User: The target is holo-[acyl-carrier-protein] synthase from Spiroplasma: MSKIGIDIVQIDRIKLEEKYVAQILHPDEYQFFEALTLVEAKKQFLAGRWAAKEAIFKVIDLNIAPKSISIGYKDNKPVVLTDNLSHIEISISHEKDYAVSVALNLVN

The starting nanobody, numbered sequentially, is: QLQLVESGGGLVQAGGSLRLSCTASGSAIIMGWFRQGPGKEREFVAVIIVSTGKTYYVDSVKGRFTISRDNAKNTLYLQMNSLKSEDTAVYYCAALTDPLRYGYYWGKGTRVTVSS

Predicted complex (target, then binder):
């Protein structure tokens, strides 16, 4: 049965201290975060990744941490790179105050 | 918009070395190399963060490949040592300008063939 999940994160909730970042990001995602120089861009990135991983949790039955999910890029869009989760489709949108993400699990 | 031109590919014996180059027409915040072997999907090889010089590698090339960049020439390099037949692939230069809005821009690729 196909499942859909959505989540929204207020960007102002994001803290940039390493202990908070490490709860959200997979080690392979740090390259994208560290390449951003503006504080607001860093917060938008983290909010988007948090929203995406929360949306993914709504469409899977695994009890895993956000940092266990690696999101990268393919064909100019974000994709889940974590094995056994790569069939999950995601989309992430950023605005000034919020990031929102949808996750779609089309296959049982 | 961003143009990437690779060079340096060719035929090399196993255990040998090869150096790839890529010239970019504009600015990026991450530059790197991906590769696509016969019958396989394109895979990550290495990236460098332009502002800091920090590097990331796929495990299978650590200790054998070195990514570097010449800021003055806006040129990216991949030094490939101790080459194996499994490294046979088309190598693509890649650049990321905005991880919030875009994925990677790609060059046309340069072929590397490692003979046994």
């Amino acid at each position: 049965m196909s499942k859909i999940g959505i989540d929204i994160v207020q960007i102002d909730r994001i803290k940039l201290e390493e202990k908070y970042v490490a709860q959200i990001l997979h080690p392979d995602e740090y390259q994208f975060f560290e390449a951003l120089t503006l504080v607001e861009a860093k917060k938008q990135f983290l909010a988007g990744r948090w929203a995406a991983k929360e949306a993914i949790f709504k469409v899977i039955d695994l009890n895993i941490a956000p940092k266990s999910i690696s999101i990268g890029y393919k064909d100019n869009k974000p994709v889940v790179l974590t094995d056994n989760l790569s069939h999950i489709e995601i989309s992430i949108s950023h605005e000034k105050d919020y990031a929102v993400s949808v996750a779609l699990n089309l296959v049982n | 918009q961003l143009q990437l031109v690779e060079s340096g590919g060719g035929l090399v014996q196993a255990g040998g070395s090869l150096r790839l180059s890529c010239t970019a027409s504009g600015s990026a915040i991450i530059m790197g190399w991906f590769r696509q072997g016969p019958g396989k999907e394109r895979e990550f090889v290495a990236v460098i963060i332009v502002s800091t010089g920090k590097t990331y590698y796929v495990d299978s090339v650590k200790g054998r490949f070195t990514i570097s960049r010449d800021n003055a020439k806006n040129t990216l390099y991949l030094q490939m040592n101790s080459l194996k037949s499994e490294d046979t692939a088309v190598y693509y230069c890649a650049a990321l300008t905005d991880p919030l809005r875009y994925g990677y821009y790609w060059g046309k690729g340069t072929r590397v063939t490692v003979s046994s």

Where does it sit?

Advisor: Mainly against the target's helical surface around Gln31, Phe32 and Ala35, with its CDR3 loop reaching target Phe45, Tyr73 and His94. All structures and binding outcomes here are computed, not measured.

User: Take Lys54Tyr/Leu100Met/Tyr102His/Gly103Leu. Binder Lys54 forms a salt bridge with target Glu34. In CDR3, Leu100 contacts target Ala41, Gln44, Phe45 and His94, Tyr102 grazes Tyr73 and Asn76, and Gly103's backbone hydrogen-bonds to Asn76. Do these substitutions damage binding?

Advisor: They do; predicted binding suffers greatly, with no reliable pose to show why.

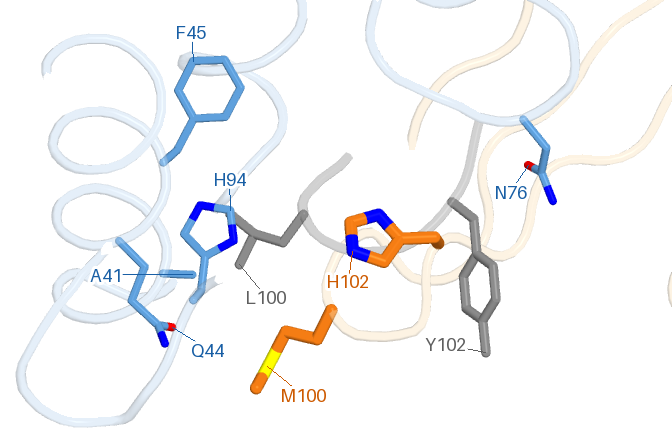
Leu100Met/Tyr102His overlaid on the earlier pose near target Phe45, Asn76 and His94, with old side chains gray, new ones orange and target residues blue. Dashes in these pictures mark polar contacts in a single prediction; the discussion ignores those that don't recur across predictions.

User: Binder Leu96 lies against target Phe32 and Tyr73. Does Leu96Thr give better affinity than the incumbent, the best design so far?

Advisor: No, far poorer predicted affinity, and no convincing placement. Threonine is probably too short and polar for this aromatic patch.

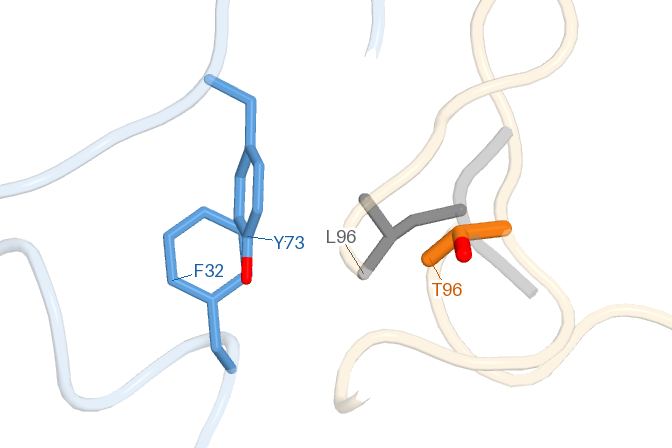
Leu96Thr beside target Phe32 and Tyr73.

User: Binder Ile29 touches target Ala35, Val47 grazes Gln31, Tyr56 contacts Gln31 and hydrogen-bonds to Glu34, and Tyr102 skims Tyr73 and Asn76. Does Ile29Phe/Val47Ser/Tyr56His/Tyr102Leu outperform the incumbent?

Advisor: No, it is predicted to underperform badly. Its pose is uncertain, and no single substitution can be blamed.

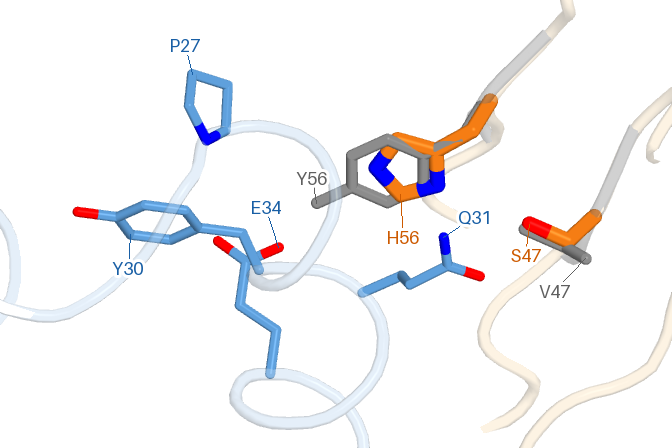
Tyr56His/Val47Ser overlaid on the earlier pose near target Gln31 and Glu34.

User: Assess whether Gly103Ser, where the binder's backbone bonds to target Asn76, damages binding.

Advisor: It does; modelled binding drops sharply, without a dependable pose. The loop may need a backbone shape that glycine adopts most easily.

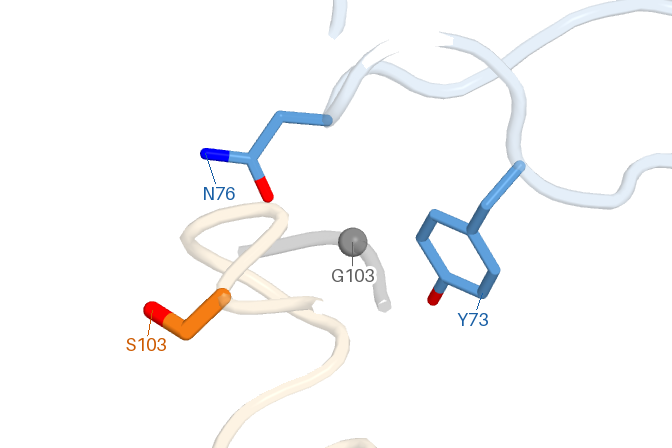
Gly103Ser overlaid on the earlier pose near target Tyr73 and Asn76.

User: Does Gly103Leu, at that same contact, give better affinity?

Advisor: No, much poorer predicted affinity, again without a settled pose. Small polar and large hydrophobic replacements both hurt, suggesting that having any side chain is the trouble.

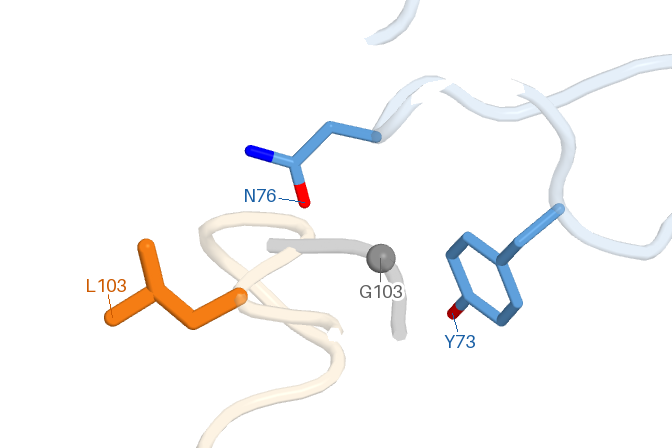
Gly103Leu overlaid on the earlier pose near target Tyr73 and Asn76.

User: Binder Ile29, in CDR1, rests on target Ala35. Does Ile29Trp outperform the incumbent?

Advisor: No, it falls far behind in predicted binding and cannot be placed reliably. Tryptophan may be too bulky here.

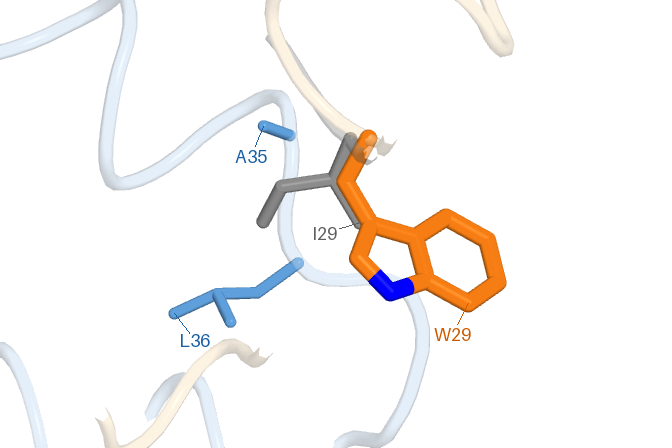
Ile29Trp overlaid on the earlier pose near target Ala35 and Leu36.

User: Neighbouring Ile30 contacts target Phe32 and Ala35. Does Ile30Leu damage binding?

Advisor: It doesn't; predicted binding improves, making this the incumbent. Leucine keeps both contacts, while binder Pro99 gains packing against target Tyr73 and binder Ile49 leaves target Gln31. Moving the side chain's branch point may let the surfaces settle together better.

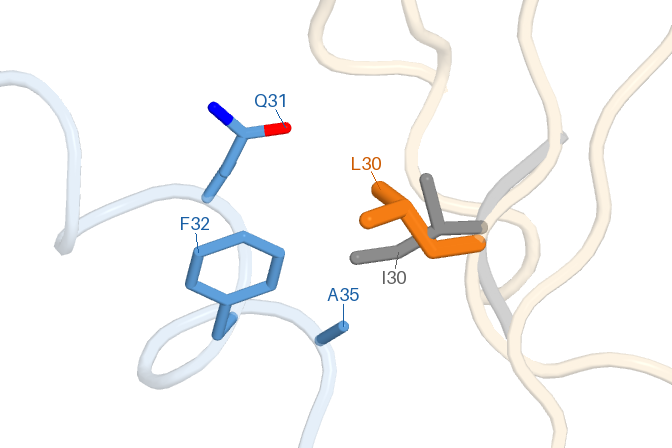
Ile30Leu beside target Gln31, Phe32 and Ala35.

User: Binder Tyr104 now lies against target Tyr73 and shares a backbone hydrogen bond with Asp75. Does Tyr104Phe give better affinity?

Advisor: No, poorer computed affinity. Phenylalanine touches target Phe32 and Tyr73, but the backbone bond goes, as does packing of binder Leu30 on Ala35 and Pro99 on Tyr73. The hydroxyl may help position the loop.

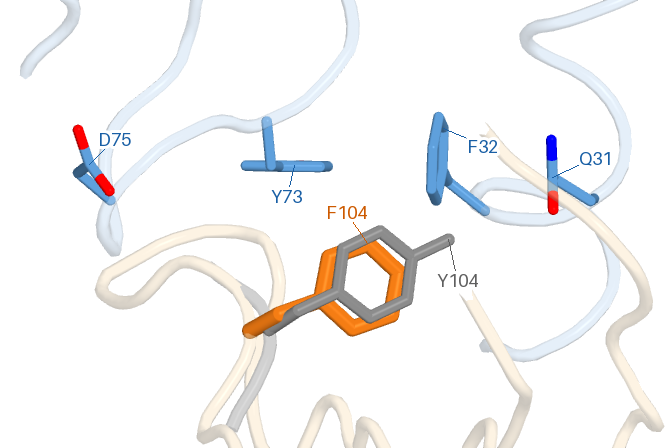
Tyr104Phe among target Gln31, Phe32, Tyr73 and Asp75.

User: Binder Ile49 contacts target Glu34 and Ala35, while Leu100, Tyr102 and Tyr104 sit as described. Does Ile49Glu/Leu100Ser/Tyr102Thr/Tyr104Phe outperform the incumbent?

Advisor: No, it is expected to bind far worse, and no trustworthy pose emerges. Repulsion from target Glu34 and lost leucine packing are plausible causes, though neither is isolated.

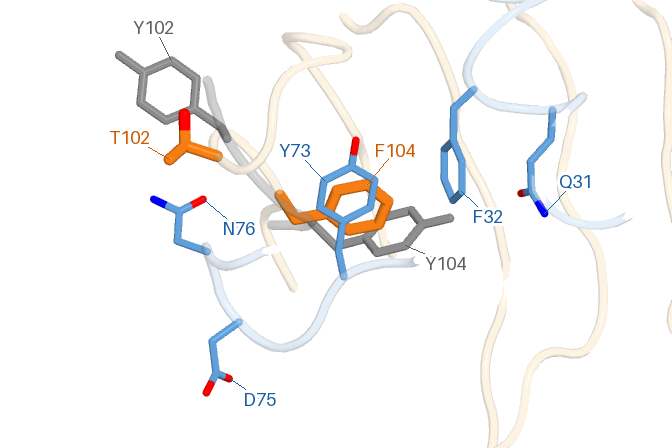
Tyr104Phe/Tyr102Thr overlaid on the earlier pose near target Phe32, Tyr73 and Asn76.

User: Assess whether Ile49Thr alone, against target Glu34 and Ala35, damages binding.

Advisor: It doesn't; predicted binding is stable, and the incumbent stays. Threonine keeps both contacts, so a smaller neutral residue seems adequate. Elsewhere, binder Ile29 reaches target Leu36, Tyr56 loses its bond to Glu34, and Tyr104 trades Tyr73 packing for a hydrogen bond to Gln31.

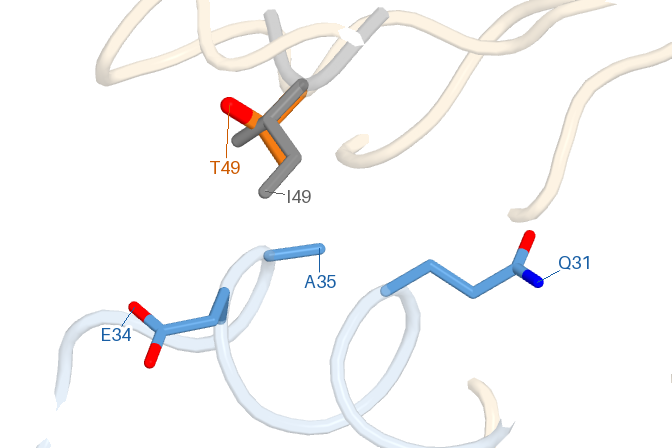
Ile49Thr beside target Gln31, Glu34 and Ala35.

User: Binder Arg101 has no lasting target contact. Does Arg101Ser give better affinity?

Advisor: No, poorer predicted affinity. Serine makes no consistent contact either, and binder Pro99 loses its packing on target Tyr73. The effect may be indirect, through loop shape.

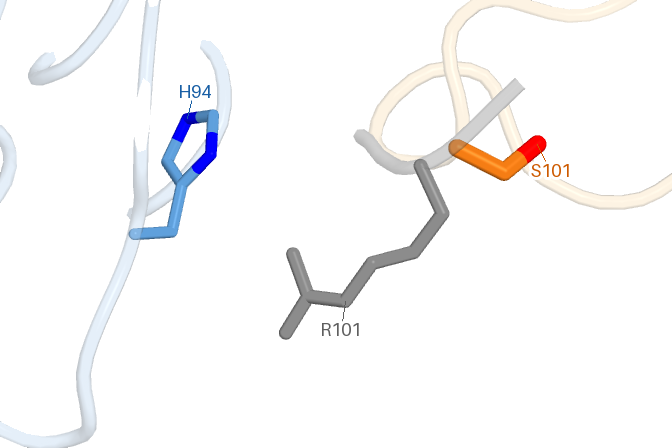
Arg101Ser with target His94.

User: Binder Ser51 grazes target Ala35 and Thr37, while Tyr102, Gly103 and Tyr104 line target Tyr73, Asp75 and Asn76. Does Ser51Gly/Tyr102Phe/Gly103Asp/Tyr104Ile outperform the incumbent?

Advisor: No, it underperforms heavily in the predictions, with no credible pose. Losing Gly103 could suffice, given its earlier replacements, but the other substitutions may contribute.

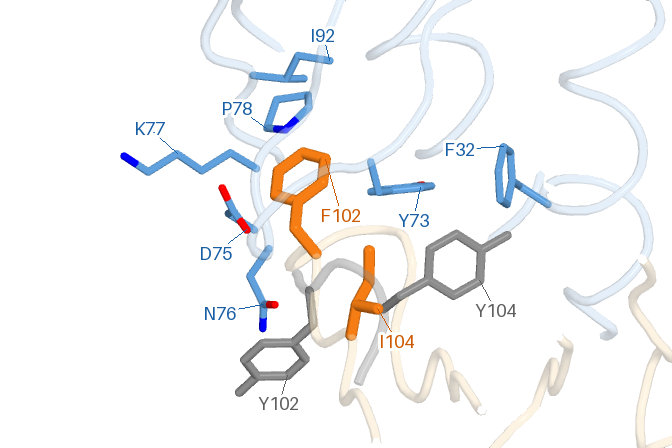
Tyr102Phe/Tyr104Ile near target Phe32, Tyr73, Asp75 and Asn76.

User: Binder Pro99 nestles against target Leu36, Phe45 and Tyr73, with a backbone hydrogen bond to Tyr73. Does Pro99Val damage binding?

Advisor: It does; predicted binding suffers severely, and the pose becomes uncertain. Valine is also hydrophobic, so proline's ring shape and rigidity probably matter.

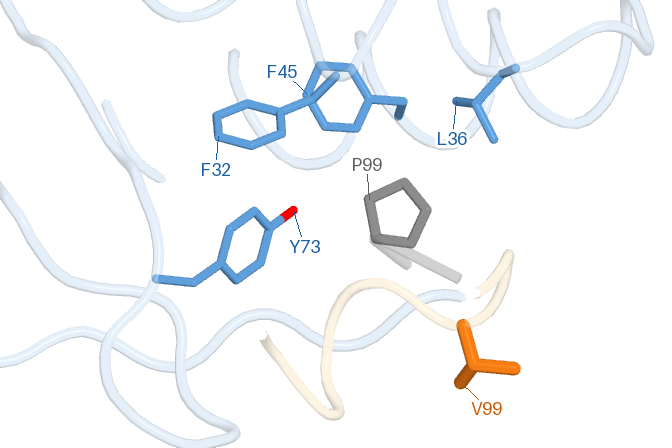
Pro99Val overlaid on the earlier pose near target Leu36, Phe45 and Tyr73.

User: Returning to binder Leu96, against target Phe32 and Tyr73, does Leu96Met give better affinity?

Advisor: Yes, better predicted affinity, so it joins Ile30Leu in the incumbent. Methionine keeps both partners, although binder Pro99 and Tyr104 stop packing on Tyr73. A long, flexible, nonpolar chain may fit these rings better than leucine or threonine does.

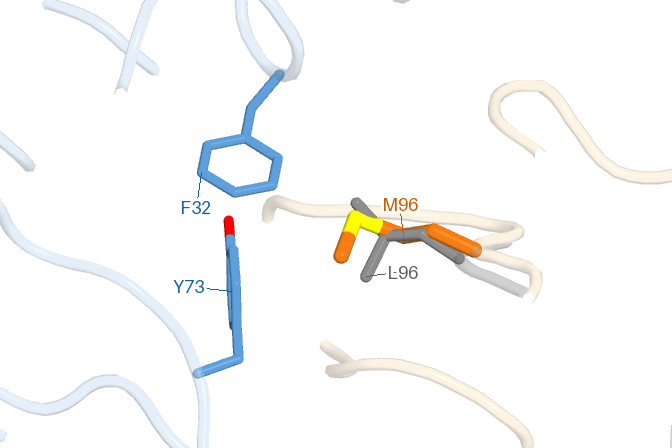
Leu96Met beside target Phe32 and Tyr73.

User: Binder Ile29 touches target Ala35, Ser51 grazes Ala35 and Thr37, Thr97 has no regular partner, and Tyr102 skims Tyr73 and Asn76. Does Ile29Ala/Ser51Arg/Thr97Ile/Tyr102Gly outperform the incumbent?

Advisor: Yes, it is predicted to bind better, and all four carry forward. Arg51 rests on target Thr37, Ala29 only brushes Ala35, Ile97 has no regular partner, and Gly102 skims Tyr73, Asp75 and Asn76.

Binder Pro99 gains target Phe32 and Ala35, Leu100 gains a backbone hydrogen bond to Tyr73 but leaves Ala41, and Gly103 loses its bond to Asn76. CDR3 seems to reseat, though no single substitution can take the credit.

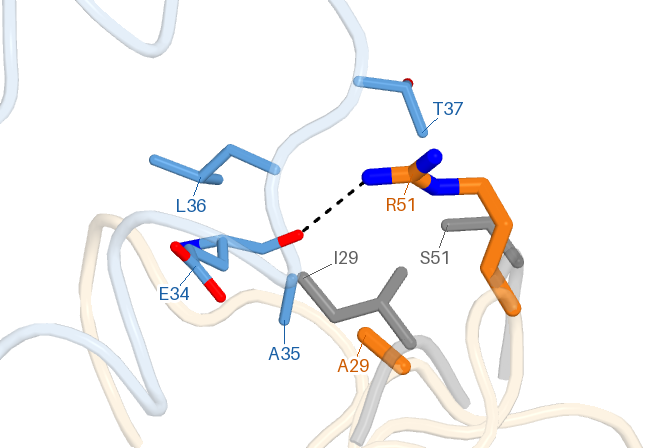
Ser51Arg/Ile29Ala near target Ala35 and Thr37.

User: Binder Pro99 now contacts target Phe32, Ala35 and Leu36, still bonding to Tyr73. Assess whether Pro99Ala damages binding.

Advisor: It does; computed binding is far weaker. Alanine keeps all of these except Ala35, so contacts hardly explain so large a drop. As with valine, lost rigidity is a likely cause.

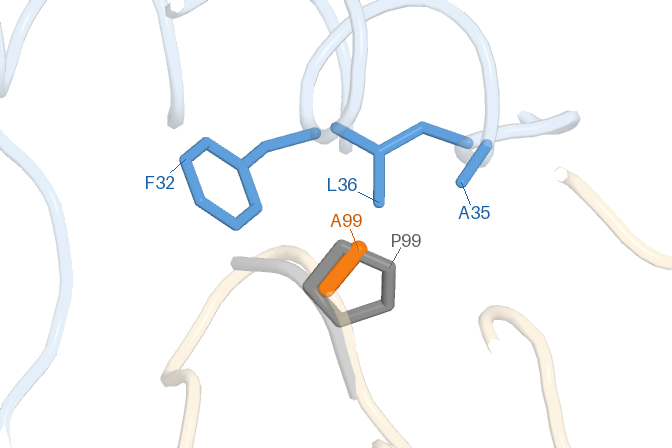
Pro99Ala beside target Phe32, Ala35 and Leu36.

User: Binder Val47 now rests against target Gln31. Does Val47Met give better affinity?

Advisor: No, about equal predicted affinity, so the incumbent stands. Methionine only brushes Gln31, suggesting that this contact contributes little.

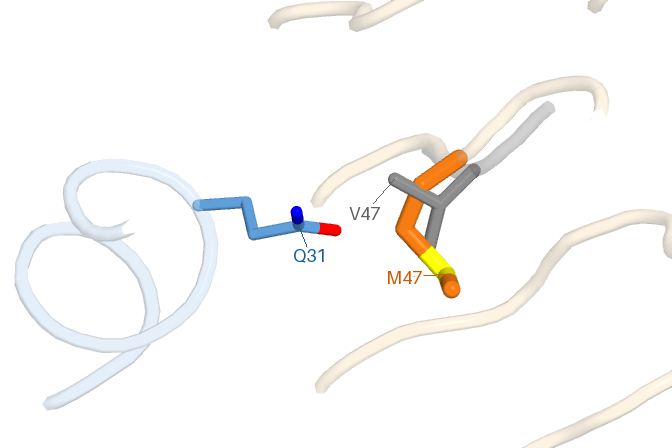
Val47Met beside target Gln31.

User: Binder Gly102 lightly touches target Tyr73, Asp75 and Asn76. Does Gly102Asp outperform the incumbent?

Advisor: No, it is predicted to underperform by a wide margin. Aspartate grazes Tyr73 and Asn76. Binder Leu100 regains target Ala41 but loses its bond to Tyr73, Gly103 switches its backbone bond from Asp75 to Asn76, and Pro99 leaves Ala35. Repulsion from target Asp75, or lost flexibility, may undo the reseating.

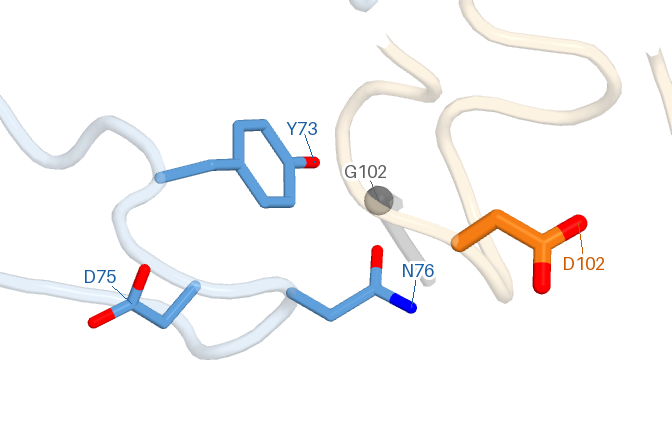
Gly102Asp beside target Tyr73, Asp75 and Asn76.

User: Which design is best overall?

Advisor: Ile29Ala/Ile30Leu/Ser51Arg/Leu96Met/Thr97Ile/Tyr102Gly, with a confidently modelled interface and far better predicted binding than the start. Its sequence is: QLQLVESGGGLVQAGGSLRLSCTASGSAALMGWFRQGPGKEREFVAVIIVRTGKTYYVDSVKGRFTISRDNAKNTLYLQMNSLKSEDTAVYYCAAMIDPLRGGYYWGKGTRVTVSS

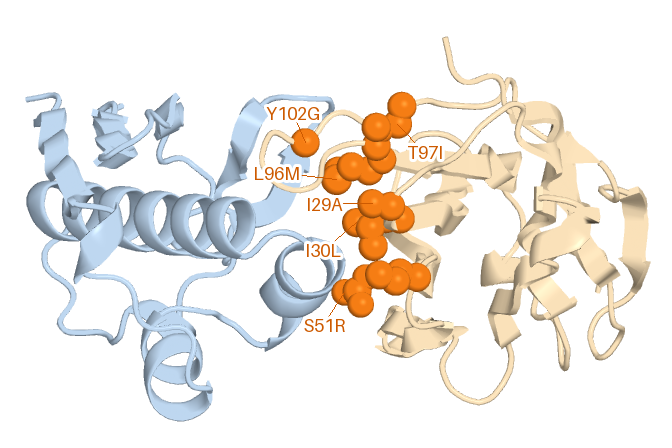
The whole final complex, with the target pale blue, the binder pale orange and side chains that differ from the start as orange spheres.

User: What does this target want from a binder?

Advisor: The predictions favor nonpolar packing around target Phe32, Ala35 and Tyr73, supplied by binder Leu30, Met96 and Pro99, with tyrosine preferred over phenylalanine at 104. They also favor a CDR3 whose backbone bonds to target Tyr73 and Asp75, apparently helped by proline at 99 and glycines at 102 and 103. Binder Leu100 covers target Gln44, Phe45 and His94, Lys54 pairs with Glu34, Tyr56 meets Tyr30 and Gln31, and Arg51 reaches Thr37, though none of these is tested alone.

Binder positions 47 and 49 tolerate some change. The predictions argue against replacing Pro99 or Gly103, and against tryptophan at 29, threonine at 96, serine at 101 or aspartate at 102.